The starting design is a 92-residue helical minibinder, set against a papain-like cysteine protease family protein from an unclassified Bradyrhizobium. All structures and binding outcomes here are computed predictions, not measurements.

Target sequence: MALAGFLQPLQPLATAPVNAAPAAGAAPTLAAVALTDFIVTPQEQAEWCWAAVSSSVGNFYGQASWTQCAVASAELTPLNCCGDAAAGDCNKPWRLDTALRSVGHFDRMTSASLAFDAVQAEINARRPVGCRIAWAGGGAHFVALGGWLIAGNGTQYVDVRDSFYGPTRKRFVDLVSAYKSPGDEWSHSYFTTDRAIAVAAAPSPDSDSPISA

Starting design: NPNSKNFDYRALAEAASQRVREMRAVLSPDELEREIVELYRRILREFGEYLSPNFLRMYAGLMAEEANDEALSRRITARAMEALDEYLRAQQ

The binder's third helix makes much of the contact. Its Phe55, Met58, Tyr59 and Leu62 gather around the target's Phe164, while its Asn54 and Arg57 meet the target's Trp135. From the first helix, Tyr9 reaches the target loop running from Gln43 to Ala46. The second helix rests against the target's Phe6, and the fourth brings Glu70 up to the target's Arg171.

The first round is A16N, at a first-helix alanine with no lasting target contact. Once it is introduced, the design becomes a tighter binder in the prediction, and the new running best. Asn16 makes no stable contact either. The pose shifts, and the binder loses Glu65's packing on the target's Lys180 and Glu70's salt bridge to the target's Arg171. These contacts do not explain the gain.

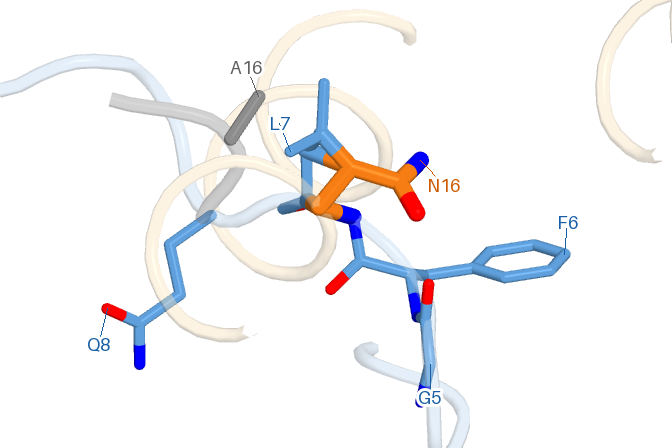
A16N near the target's Gly5, Phe6, Leu7 and Gln8, with the old side chain gray, the new one orange and target residues blue. Each close-up shows one of several predicted models, with close polar atoms joined by dashes; the discussion ignores those that don't recur across predictions.

Next comes M63F, replacing a third-helix methionine that does not engage the target. The predicted call is reduced binding, so it is dropped. Phe63 finds no partner on the target, the pose moves, and the binder's Tyr9 stops packing against the target's Glu44. The stiffer ring may disturb the binder's own packing.

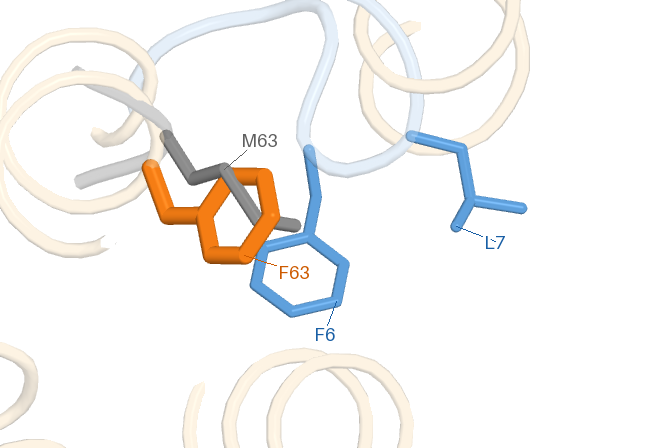
M63F with the target's Phe6 and Leu7.

N54D/Y59L changes two third-helix residues. Asn54 hydrogen-bonds to the target's Trp135 and Ala140 backbone and lies against its Gly139, while Tyr59 rests on its Phe164. With this pair, the binder is expected to bind far less avidly, and both are discarded. No reliable pose emerges. Aspartate adds a charge and lacks the amide's hydrogen-bond donor, and leucine removes an aromatic ring. Either or both could be responsible.

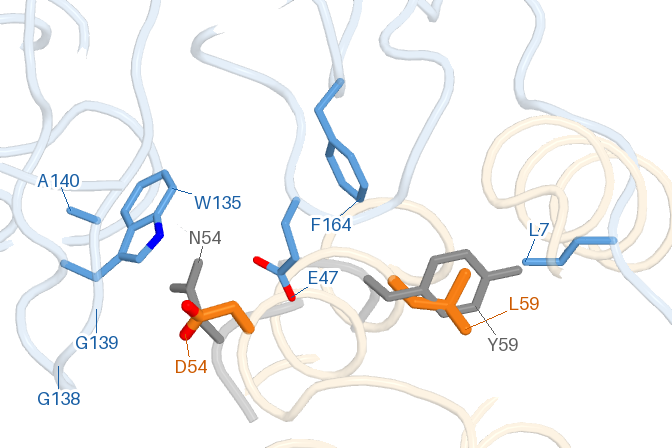
N54D/Y59L laid onto the earlier pose, with target residues including Trp135, Gly139, Ala140 and Phe164.

Y9H alters the tyrosine that hydrogen-bonds to the target's Gln43 backbone and packs along its Gln43 to Ala46 loop and Phe164. Once histidine is in place, the design is predicted to be a far weaker binder, and the running best stands. The variant cannot be placed with confidence. A smaller, more polar ring probably cannot both cover this surface and reach the backbone.

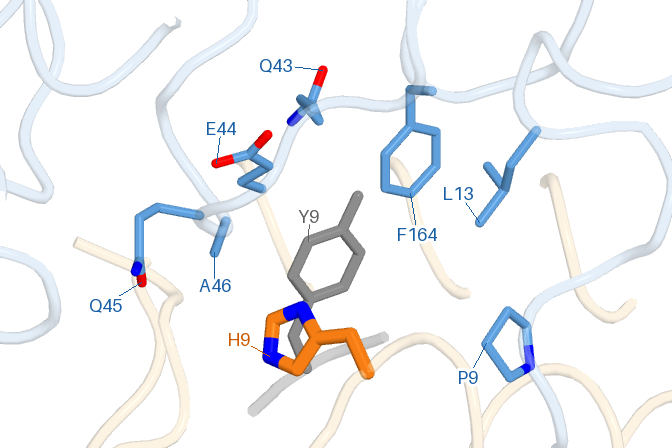
Y9H laid onto the earlier pose, with target residues including Gln43, Glu44, Gln45, Ala46 and Phe164.

N1Q/E14P pairs a substitution at the binder's N-terminus, which has no persistent target contact, with one in the first helix, where Glu14 lies against the target's Gln8. The prediction is sharply reduced binding, and neither is kept. There is no trustworthy pose to inspect. Proline lacks a backbone NH and tends to break helices, making it the likelier culprit, although the two were not tested apart.

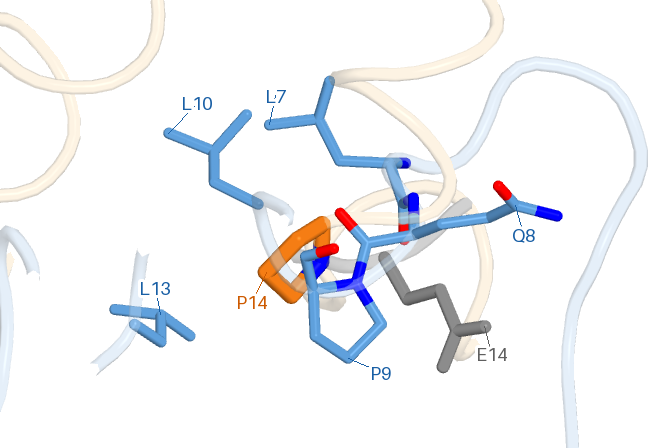
E14P laid onto the earlier pose, with target residues including Leu7, Gln8 and Pro9.

Y9V returns to the tyrosine spanning the target's Gln43 loop and Phe164. With valine there, the binder may well bind much less avidly, so tyrosine stays. Val9 touches only the target's Ala46. The pose shifts and the binder's Arg57 gains packing and a backbone hydrogen bond at the target's Gly137, evidently without compensating. Together, histidine and valine suggest that this position needs tyrosine's reach, broad ring and perhaps its hydroxyl.

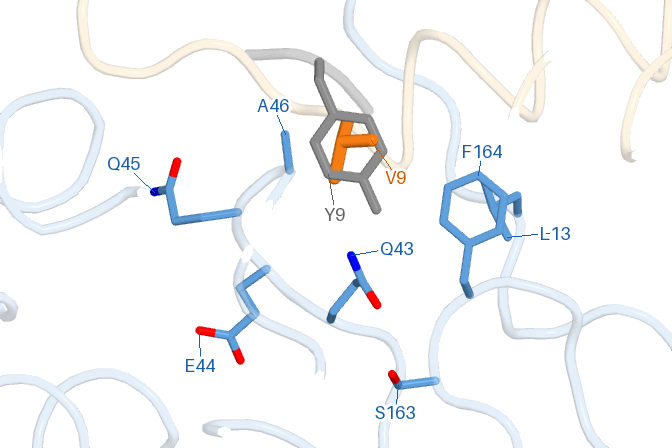
Y9V with target residues including Gln43, Ala46 and Phe164.

M58Y replaces a third-helix methionine that nestles among the target's Trp135, His141, Phe164 and Tyr165, with a backbone hydrogen bond to Tyr165. The substitution makes a far weaker binder in the prediction and is set aside. No dependable pose results. A flexible methionine can bend to fit between these rings, whereas a rigid tyrosine is probably too bulky.

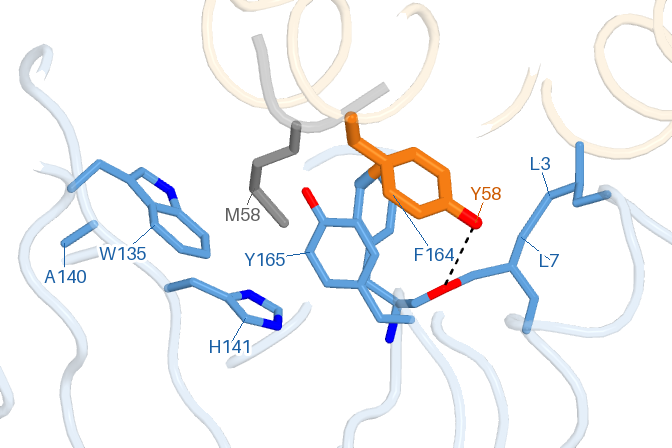
M58Y with target residues including Trp135, His141, Phe164 and Tyr165.

F47A/F55M exchanges two binder phenylalanines. In the running best, Phe47 in the second helix has no regular target contact, while Phe55 in the third sits on the target's Ala46 and Phe164. The predicted call is enhanced binding, and both substitutions join the running best. Ala47 stays clear of the target, and Met55 keeps the same partners. As the pose adjusts, the binder's Phe7, Arg19 and Arg57 gain packing on the target's Leu3, Leu10 and Trp135, respectively. Shedding rigid bulk may let the binder settle better, but neither substitution can be credited alone.

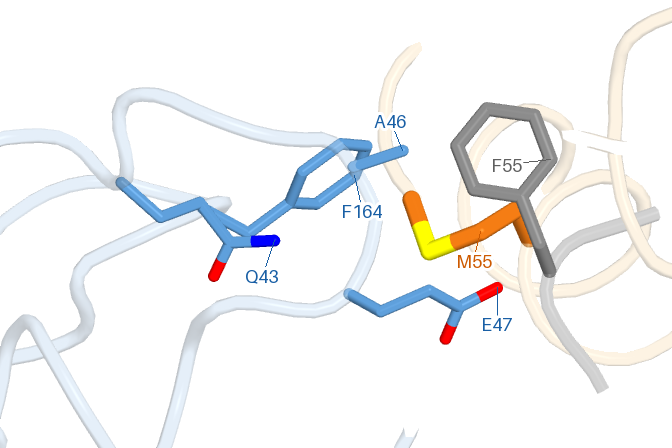
F55M with the target's Gln43, Ala46, Glu47 and Phe164.

E70M changes a fourth-helix glutamate that, in the current pose, again forms a salt bridge with the target's Arg171 and lies near its negatively charged Asp174. With methionine, the binder is expected to bind about as before, and the running best is unchanged. Met70 holds no target contact, and a shift in pose takes the binder's Arg19 off the target's Leu10. Losing an attraction and a repulsion together may roughly cancel.

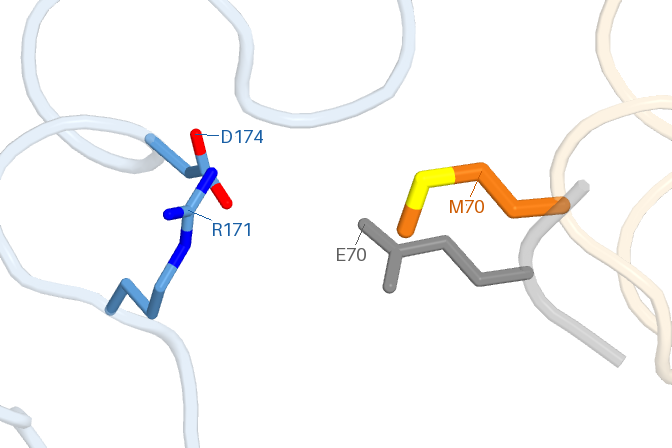
E70M with the target's Arg171 and Asp174.

G61Y puts a side chain on a third-helix glycine that only grazes the target's Tyr165. Once it is introduced, the design becomes a far tighter predicted binder, and the substitution is carried forward. Tyr61 packs against the target's Trp135, Tyr165, Lys180 and Ser181. In the shifted pose, the binder's Ala13 meets the target's Phe164, while its Arg19 and Glu46 leave the target's Leu10 and Phe6. The ring probably fills vacant space beside the aromatic patch, and replacing glycine may also steady the helix.

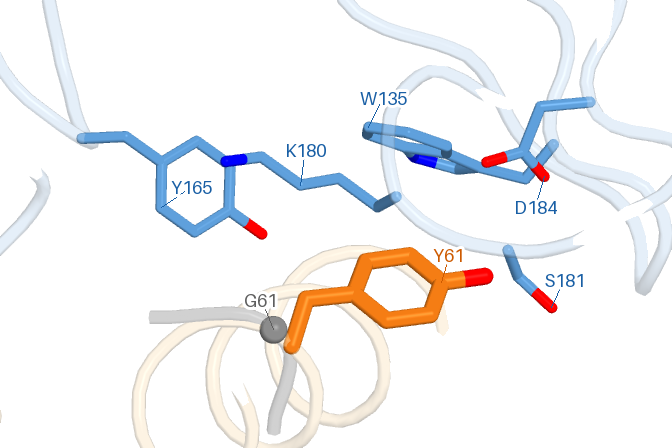
G61Y with the target's Trp135, Tyr165, Lys180, Ser181 and Asp184.

F7M alters a residue in the binder's opening loop that leans on the target's Leu3. The prediction shows essentially no effect on binding, so phenylalanine remains. Met7 keeps that contact, though the pose moves and the binder's Asn54 comes off the target's Gly139. Either hydrophobic side chain seems adequate here.

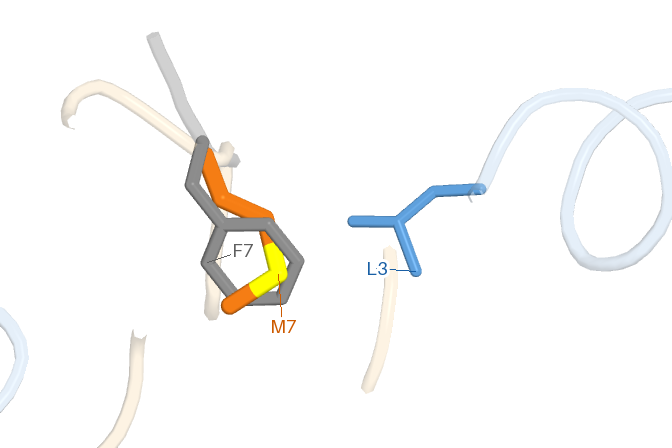
F7M with the target's Leu3.

E70D shortens the glutamate that pairs with the target's Arg171 near its Asp174. With aspartate, the binder may well bind just as before, and the substitution is not adopted. The pose shifts, and Asp70 makes no sustained target contact. Since both methionine and aspartate give up the salt bridge without a predicted cost, this position probably contributes little overall.

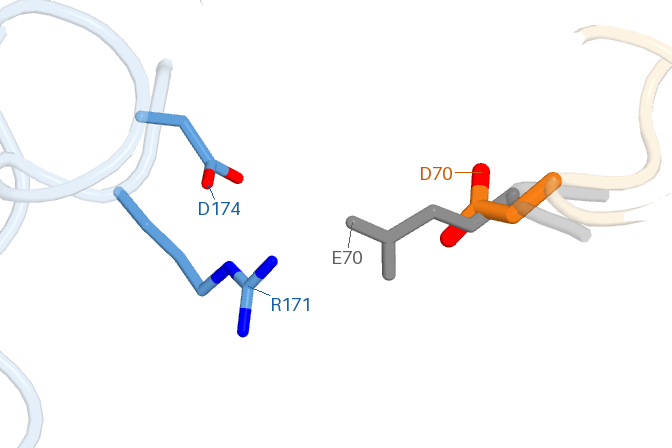
E70D with the target's Arg171 and Asp174.

I43V trims a second-helix isoleucine that touched the target's Phe6 at the start but no longer does so consistently. The modelled binder becomes neither tighter nor weaker, and isoleucine is retained. Val43 also stays off the target, so the missing methyl group presumably matters little.

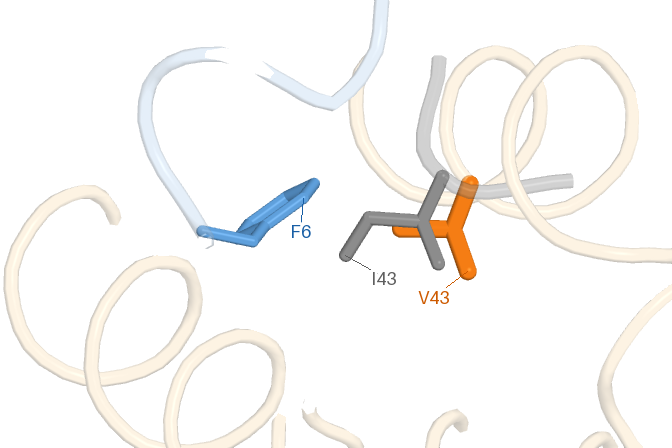
I43V with the target's Phe6.

R57T replaces the third-helix arginine that now lies against the target's Trp135 and Gly137 and hydrogen-bonds to the backbone of its Gly137 and Gly138. The predicted call is greatly reduced binding, and arginine stays. The variant has no convincing pose. Threonine is probably too short to cover the tryptophan or reach the glycine loop, and its branching also suits a helix less well.

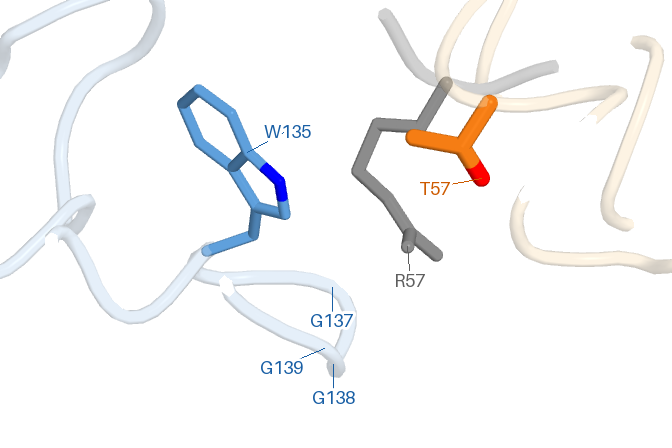
R57T with the target's Trp135, Gly137, Gly138 and Gly139.

L12I swaps a first-helix leucine, resting on the target's Phe6, for its isomer. With it, the binder is expected to hold the target about as avidly, and the running best stands. Ile12 preserves the contact, although the binder's Asn54 loses its packing on the target's Gly139. This spot appears tolerant of a small change in hydrophobic shape.

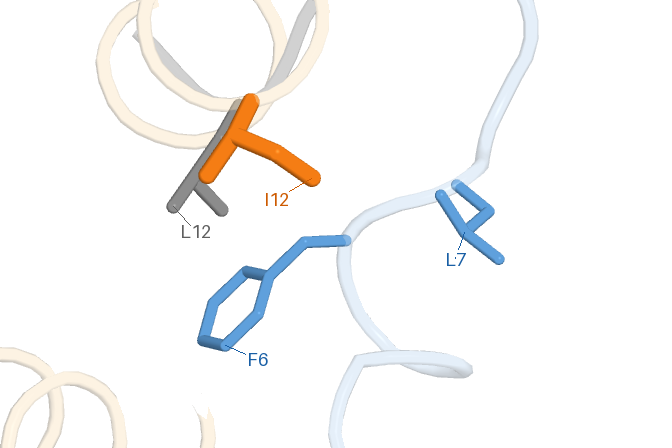
L12I with the target's Phe6 and Leu7.

The best design overall carries A16N/F47A/F55M/G61Y. It has a confidently modelled interface and is predicted to bind far better than the starting design.

Final design: NPNSKNFDYRALAEANSQRVREMRAVLSPDELEREIVELYRRILREAGEYLSPNMLRMYAYLMAEEANDEALSRRITARAMEALDEYLRAQQ

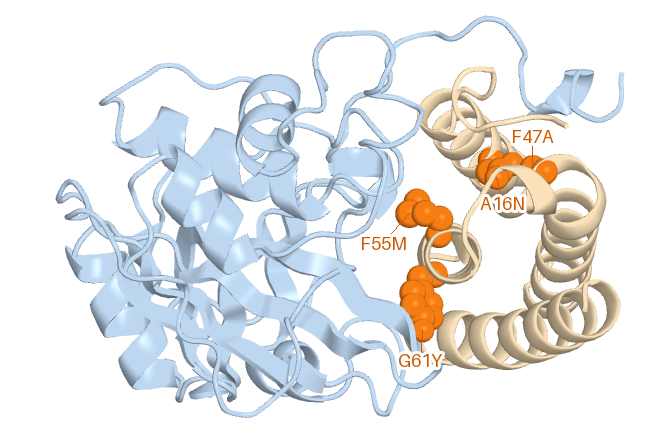
The final complex, with the target pale blue, the binder pale orange and side chains that differ from the start as orange spheres.

For this target, the predictions favor a binder that covers the aromatic patch of Trp135, Phe164 and Tyr165 and hydrogen-bonds to the neighboring loops. On the binder, that means a flexible methionine at 58, a tyrosine filling the space at 61, and hydrophobic support from Met55, Tyr59 and Leu62. They favor tyrosine at 9 to reach the target's Gln43 backbone, and a long hydrogen-bond donor, arginine, at 57 for the target's glycine loop. Asn54 bonds to that same region, though its own importance was never isolated. Asn16 and Ala47 accompany predicted gains without contacting the target.

Binder positions 7, 12 and 43 accept the similar hydrophobic residues tried, and the salt bridge at 70 appears dispensable. The predictions argue against smaller side chains at 9 or 57, tyrosine at 58, phenylalanine at 63, the N54D/Y59L combination and, probably, proline within the first helix.